# Fitting an antibody to a bacteriocin immunity protein

The surface this binder covers is a mostly helical patch, with adjoining loops, on a bacteriocin immunity protein from Companilactobacillus. The binder is an antibody Fv, made of heavy-chain and light-chain variable domains. None of these designs has been made or tested; structures and binding effects alike are computed.

Target sequence: MKYNKETADKILKLTNECLDDPEISSDEKLNSLLGELNQKVKYQKRFKNSTGLRKQVGKYVRKHGFQMPQKLSDLLEALSEANANSGSKRNWLSGFQN

Starting design: VH: QVQLQESGPGLVQPSQSLSITCTVSGFSHTDRRVHWVRQSPGKGLEWLGVIKSSGSTSYNAAFISRLSISKDNSKSQVFFKMNSLQTNDTAIYFCVRMPYGAGYEHYWGQGTLVTVSA VL: DVLMTQTPLSLPVSLGDQASISCRSSQTVLSKYGNNFLEWYLQKPGQSPKLLIYKGSNRASGVPDRFSGSGSGTDFTLKISRVEAADLGVYYCFQDLQIPLTFGGGTKLEIK

Modelled complex:
Amino acid sequence: MKYNKETADKILKLTNECLDDPEISSDEKLNSLLGELNQKVKYQKRFKNSTGLRKQVGKYVRKHGFQMPQKLSDLLEALSEANANSGSKRNWLSGFQN
Amino acid sequence: QVQLQESGPGLVQPSQSLSITCTVSGFSHTDRRVHWVRQSPGKGLEWLGVIKSSGSTSYNAAFISRLSISKDNSKSQVFFKMNSLQTNDTAIYFCVRMPYGAGYEHYWGQGTLVTVSA
Amino acid sequence: DVLMTQTPLSLPVSLGDQASISCRSSQTVLSKYGNNFLEWYLQKPGQSPKLLIYKGSNRASGVPDRFSGSGSGTDFTLKISRVEAADLGVYYCFQDLQIPLTFGGGTKLEIK
């Protein structure tokens, strides 16, 4: 349910790297979702809106010539692993191309 | 309602070190990058360096040998230290918070005047 | 270093006039993702700079629509459609694509 400390720290580190990257953080909707992610993980040790974040990442990638920034990819992978600990090891990035 | 406040010595003698503390209040995302900028009559606005959320820094090459930027996230403070000041380092020094995205605003401190005089 | 050249250095106007300020960079400030990392600031006497325009053409929160930014790559323009007394001060352009981040030399908007 809640992320353990190691998982939360990893997600926070990756989230802050994305927020520090002007290419990513200058997209208004991504910046807002990443800010929410930072707050939820920092103060509640969980994030429930991975579907919303994945959707906005897809929109970003399509707007920017199908280029996925590595920092954003790493964050999404970490979230997928953290949320899949309850029984699934699916790489939700492989579902990105639905 | 994000506020940045610089505090520093005001008057410094040549060859001494300058230490300035930037205190950030009113912002729930304390792990965003903070830049340092100074303003002087001779050189206008100069970017000095940045500390990122990760704690990593980048410096203007003209200052890298004598400048260090650090932070204490638990106190919401960023520290600026510059060694070996000369009279041409007399300037107003600002800390600047540069968030991007929706509600895009840069937050500048009000600045602290540092005078380097014998 | 990316050199930012502003023209004019001083721009005398009457209230109600249109004003136009140019900024040219020695290297492109257009990122590989298509963002122009060019900002405009206004600094009034005794105050810190205040952000007007980011990413070349986007108005910051609370900035009136009589301010507009345009341009891409190396050539940018700030326009003020009807100058008011509150608009007087020094305008700076700024690039934040390449380290060191660099400012233009400023353009003083003042009454004739």

Residues are numbered sequentially along each chain, not by an antibody scheme. Each trial mutates the reference, meaning the best design so far, and is compared with it.

## Around the binding loops

The starting design has no reliably modelled position on the target, so we cannot say what its residues touch. Does heavy-chain H29F/A102E, in CDR-H1 and CDR-H3, make it a weaker binder?

Yes, it is predicted to be weaker. The variant cannot be placed reliably either, so no contact tells us whether the larger ring or the added acid is responsible.

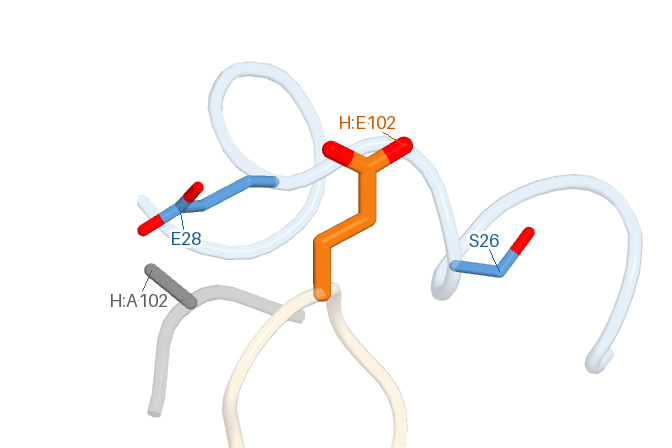
Heavy-chain A102E near target S26 and E28, with the old binder laid onto the new pose, the old side chain gray, the new one orange and target residues blue. Only one of the repeated predictions is pictured each time, with dashes for its possible hydrogen bonds; a bond that most other predictions lack is treated as absent in the text.

Is heavy-chain H29Y/R33G, with both mutations in CDR-H1, predicted to improve on the reference?

No, it is a step backward, and the placement stays uncertain. Trading arginine for glycine removes a charge and may loosen the loop, but that effect cannot be separated from the tyrosine's.

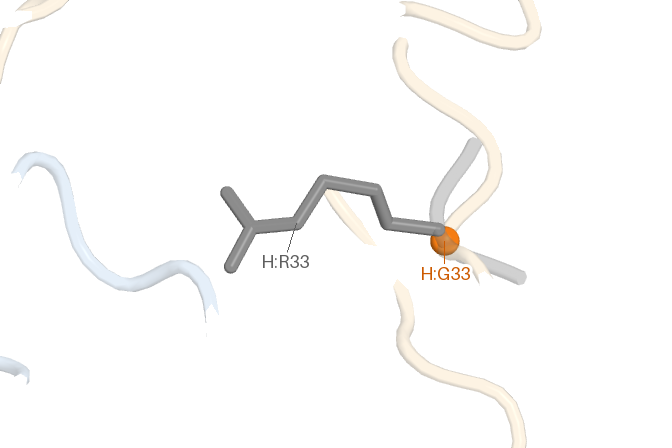
Heavy-chain R33G, with the old binder laid onto the new pose and no target residue close enough to draw.

Heavy-chain G101T adds a small, branched side chain to CDR-H3. Is its effect on predicted affinity enhancing, neutral or detrimental?

About neutral. Threonine seems tolerated, but the binder still finds no clear position, and the reference stays.

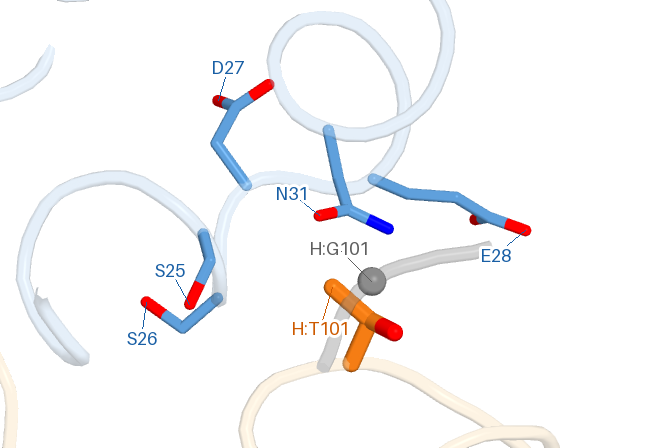
Heavy-chain G101T with target S25, S26, D27, E28 and N31.

Would heavy-chain T30E/G101E, together with light-chain F37N in CDR-L1, compromise the binder's hold?

Yes, the predicted hold weakens. There are no trustworthy contacts to explain why, though two added acids or the loss of an aromatic ring could each be costly.

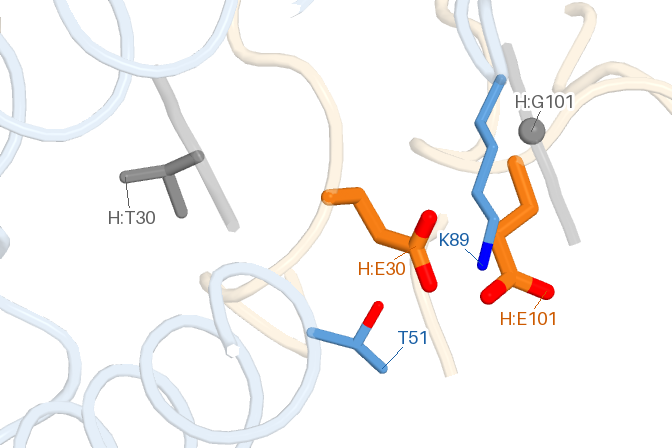
Heavy-chain T30E/G101E with target T51 and K89, the old binder laid onto the new pose.

Light-chain F37L alone swaps that ring for an aliphatic side chain. Is binding tighter, looser or the same?

Looser, by prediction, with the placement still unresolved. Since leucine is also hydrophobic, this position may need phenylalanine's size or flat face, which would fit the previous trial too.

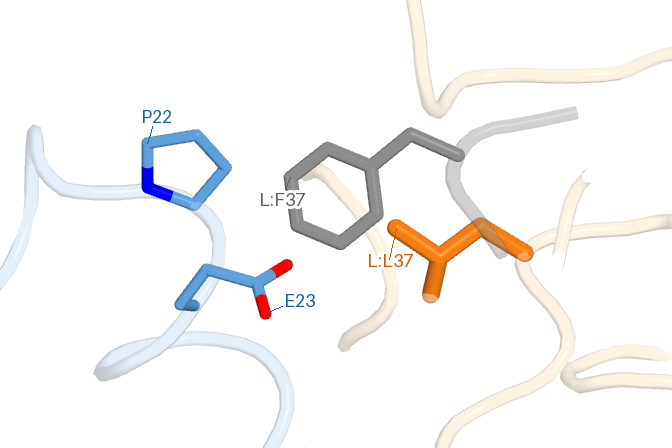
Light-chain F37L beside target P22 and E23.

Is heavy-chain R33A, paired with light-chain S31H in CDR-L1, favourable or unfavourable for binding?

It is computed to be unfavourable, again without dependable contacts. Both variants lacking heavy-chain R33 have lost ground, which suggests the arginine is useful, although neither isolates it.

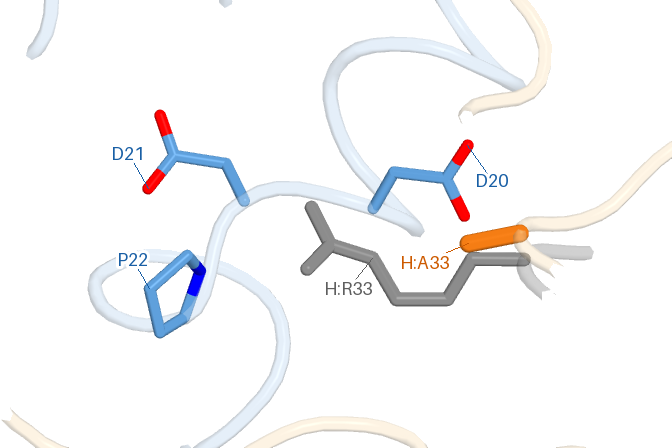
Heavy-chain R33A beside target D20, D21 and P22.

Heavy-chain S53K puts a long, positive side chain into CDR-H2. Does it weaken the binder?

Yes, weaker binding is expected. With neither design placed reliably, the cause remains open.

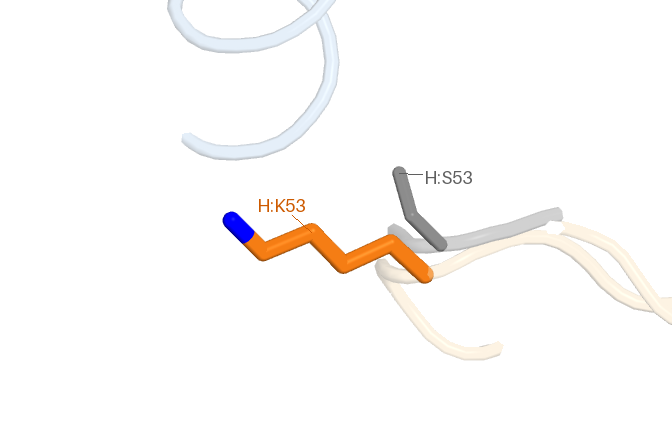
Heavy-chain S53K, with the old binder laid onto the new pose and no target residue within drawing range.

Heavy-chain E105Q turns a CDR-H3 acid into a neutral amide of similar size. Is it an improvement on the reference?

Yes, it is a predicted improvement and becomes the new reference. The binder now takes a clear position, although heavy-chain Q105 makes no lasting contact with the target. The covered patch includes the target acids E17, D20, D21, E23 and E28, so shedding a negative charge may ease repulsion at a distance.

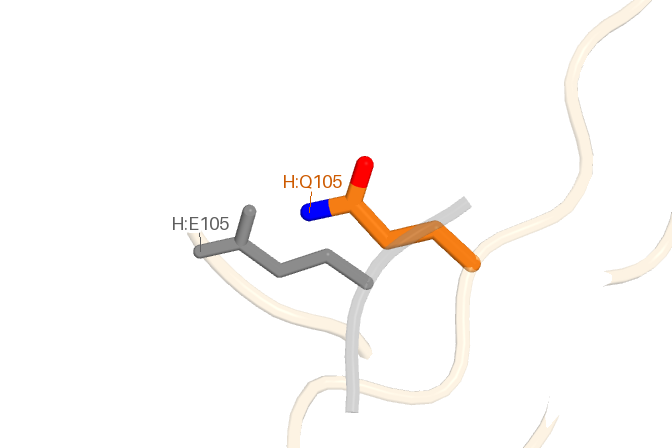
Heavy-chain E105Q, with no target residue close enough to draw.

## CDR-L1 and CDR-H2 against the target

In this reference, light-chain K32 makes a backbone hydrogen bond with target Q67. Light-chain Y33 lies against target E23, Q67 and P69 and has a backbone hydrogen bond with target H64. How would you classify light-chain K32S/Y33N: enhancing, neutral or detrimental?

Strongly detrimental to predicted affinity. The binder loses its defined position. Asparagine probably cannot cover the surface that the ring does, though losing lysine's positive charge may also matter.

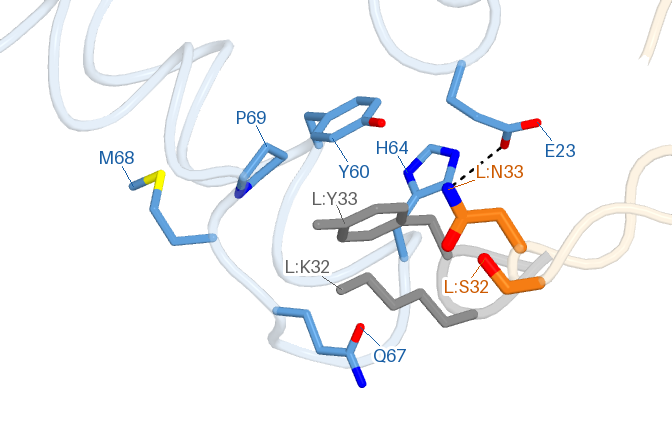
Light-chain K32S/Y33N with target E23, H64, Q67 and P69.

Heavy-chain S53 rests against target D20 and hydrogen-bonds to it through both backbone and side chain, while heavy-chain S54 just grazes target E17. Would heavy-chain S53R/S54P compromise the hold?

Yes, the modelled hold is much weaker, and no reliable placement remains. Proline may distort the loop. Arginine also echoes the earlier lysine at this position, hinting that a long positive side chain fits poorly here despite the nearby acids.

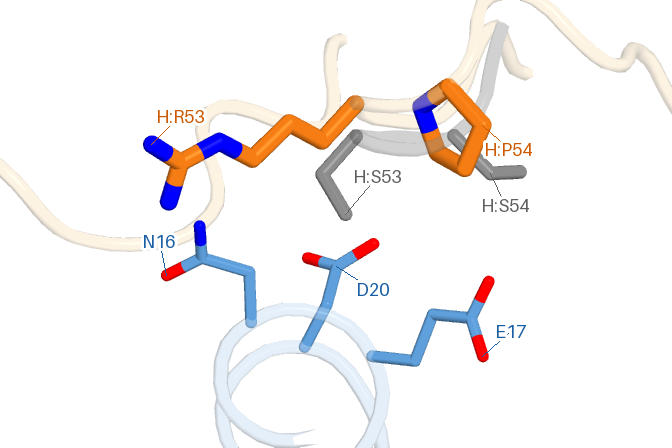
Heavy-chain S53R/S54P with target N16, E17 and D20, the variant laid onto the earlier design's pose.

Take the same two serines, by target D20 and E17, and the tyrosine lying against target E23, Q67 and P69. What is your verdict on heavy-chain S53Y/S54E with light-chain Y33F: tighter, looser or the same?

Tighter, in the prediction, and all three mutations enter the reference. Heavy-chain Y53 gives up the side-chain hydrogen bond but keeps the backbone one, and spreads across target N16, E17 and D20. Light-chain F33 retains the tyrosine's contacts and adds target M68, so the hydroxyl appears dispensable. Heavy-chain E54, however, sits near the like charge of target D20. Broader packing plausibly outweighs that repulsion, but no single mutation can take the credit.

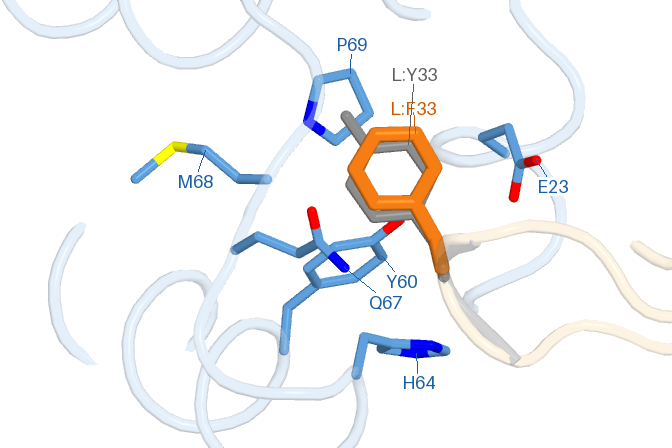
Light-chain Y33F with target E23, H64, Q67, M68 and P69.

Heavy-chain Y53S with light-chain F33T puts small hydroxyl side chains in place of the rings covering target N16, E17 and D20, and target E23, Q67, M68 and P69. Is that favourable or unfavourable?

Highly unfavourable for predicted binding, and the binder's position becomes uncertain. An earlier reference sits well with serine at heavy-chain 53, so suspicion falls more on the missing light-chain ring, without proof.

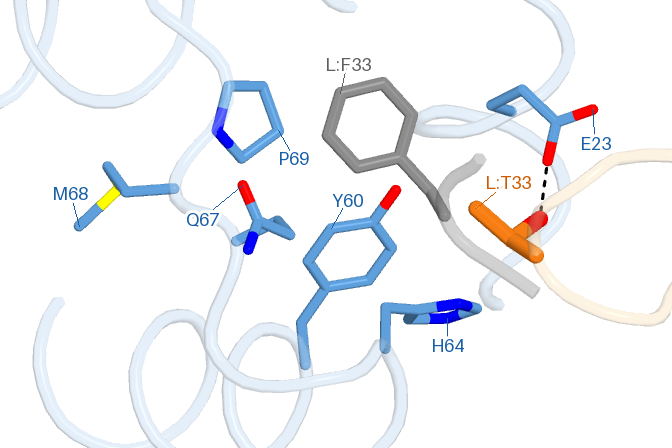
Light-chain F33T with target E23, H64, Q67, M68 and P69.

Heavy-chain K52 only brushes target D20, and heavy-chain P99 does the same to target S25, while light-chain F33 lies between target E23 and the target loop around M68. Does heavy-chain K52Y/P99S with light-chain F33T give a weaker binder?

Yes, a far weaker one is predicted, with no dependable placement. Every variant that removes the ring at light-chain 33 has fared badly. That suggests the ring is an anchor, though other mutations accompany its loss each time.

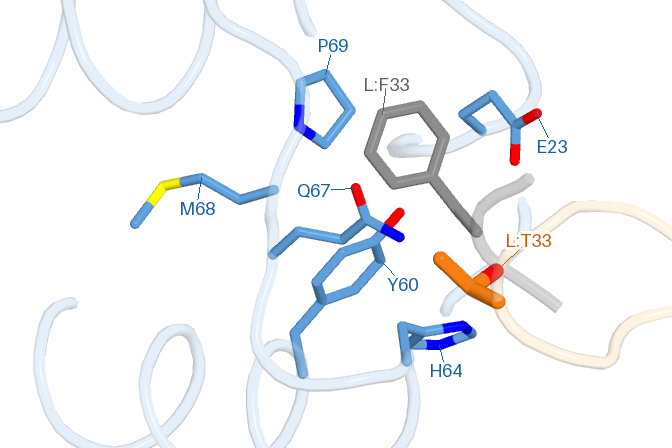
Light-chain F33T with target E23, H64, Q67, M68 and P69, the variant laid onto the earlier design's pose.

## The light-chain loops and the base of CDR-H3

Light-chain G34 makes glancing contact with target H64, and light-chain G56, in CDR-L2, has no persistent target contact. Is light-chain G34V/G56A predicted to improve on the reference?

Yes, and both mutations are carried forward. Light-chain V34 settles against target H64, while light-chain A56 stays out of steady contact. Elsewhere, heavy-chain R32 loses its packing with target D20. Valine's nonpolar surface against the histidine ring is a plausible source of the gain, but replacing either glycine could also steady its loop.

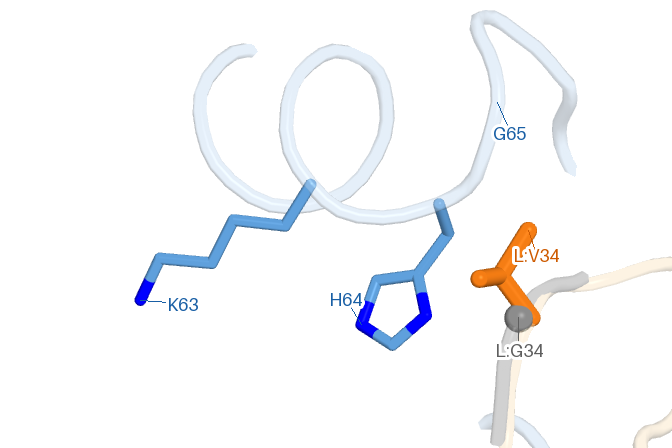
Light-chain G34V beside target K63, H64 and G65.

In this reference, heavy-chain P99, at the base of CDR-H3, no longer touches the target consistently. Is heavy-chain P99I enhancing, neutral or detrimental?

It enhances computed affinity and joins the reference. Heavy-chain I99 has no steady target contact either. Heavy-chain R32 regains its packing with target D20, and heavy-chain E54 comes near another like charge, target E17. The benefit is probably indirect, perhaps through loop shape or internal packing; the contacts do not settle it.

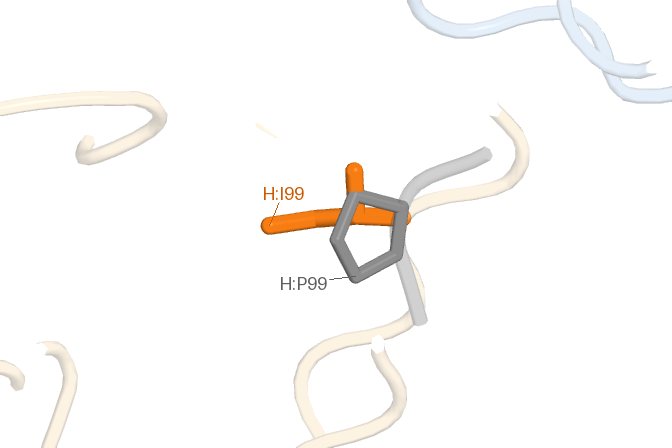
Heavy-chain P99I, with no target residue near enough to draw.

Light-chain S31 hydrogen-bonds to target E23. Would light-chain S31T, which keeps the hydroxyl and adds a methyl group, compromise the hold?

Yes, the predicted hold weakens greatly, so the serine stays. Threonine touches target E23 but does not make the hydrogen bond. Backbone hydrogen bonds also vanish between light-chain K32 and target Q67, and between heavy-chain G103 and target E28. The methyl may turn the hydroxyl away and nudge the whole binder out of register.

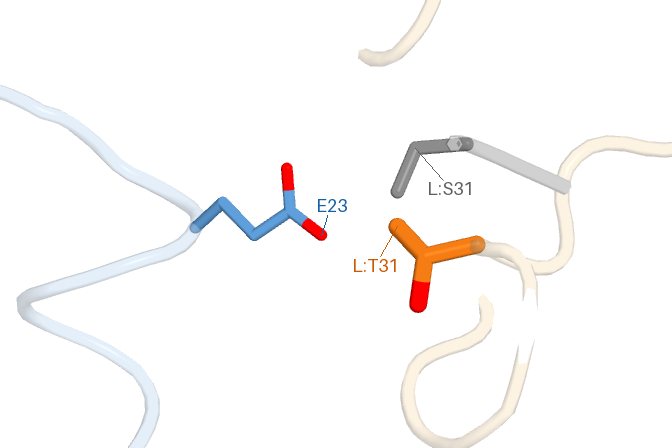
Light-chain S31T beside target E23.

## The whole interface

The best design carries heavy-chain S53Y/S54E/P99I/E105Q and light-chain Y33F/G34V/G56A. It is predicted to bind far better than the start, with a confidently modelled interface.

Final design: VH: QVQLQESGPGLVQPSQSLSITCTVSGFSHTDRRVHWVRQSPGKGLEWLGVIKYEGSTSYNAAFISRLSISKDNSKSQVFFKMNSLQTNDTAIYFCVRMIYGAGYQHYWGQGTLVTVSA VL: DVLMTQTPLSLPVSLGDQASISCRSSQTVLSKFVNNFLEWYLQKPGQSPKLLIYKASNRASGVPDRFSGSGSGTDFTLKISRVEAADLGVYYCFQDLQIPLTFGGGTKLEIK

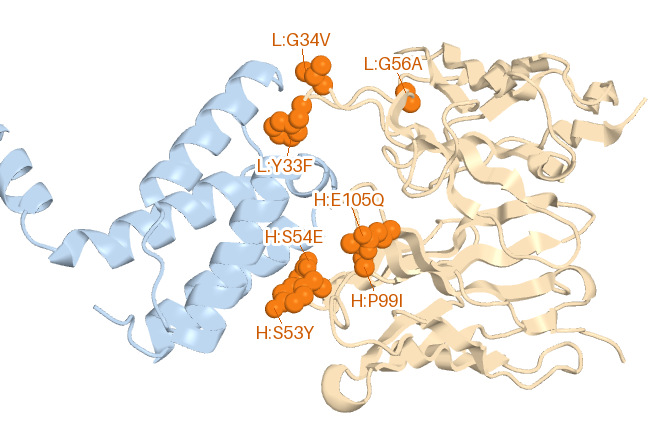
The whole final complex, with the target pale blue, the binder pale orange and side chains that differ from the start as orange spheres.

Around target D20, the predictions favour a positive partner and a broad ring. Heavy-chain R33 supplies a salt bridge and hydrogen bonds, heavy-chain R32 bonds to the backbone of target L19, and heavy-chain Y53 covers the neighbouring helix surface.

Around target E23, they favour small hydrogen-bonding side chains, light-chain S31 and N35, flanked by nonpolar ones. Light-chain F37 covers target P22 and E23, light-chain F33 reaches the target loop from Q67 to P69, and light-chain V34 meets target H64.

Heavy-chain Y100 and Y104 and light-chain K55 gather around target S26, though no trial varies them. Heavy-chain A102 and G103 make backbone hydrogen bonds with target E28. Behind these contacts, the predictions prefer isoleucine to proline at heavy-chain 99, and glutamine to glutamate at heavy-chain 105.

The clearest things to avoid are threonine at light-chain 31, leucine at light-chain 37 and lysine at heavy-chain 53. Combined mutations also argue against losing heavy-chain R33 or the ring at light-chain 33. Extra acids deserve caution, although heavy-chain E54 is tolerated alongside other changes. On this acidic surface, the predictions favour well-fitted rings and precisely placed hydrogen bonds over simply adding positive charge.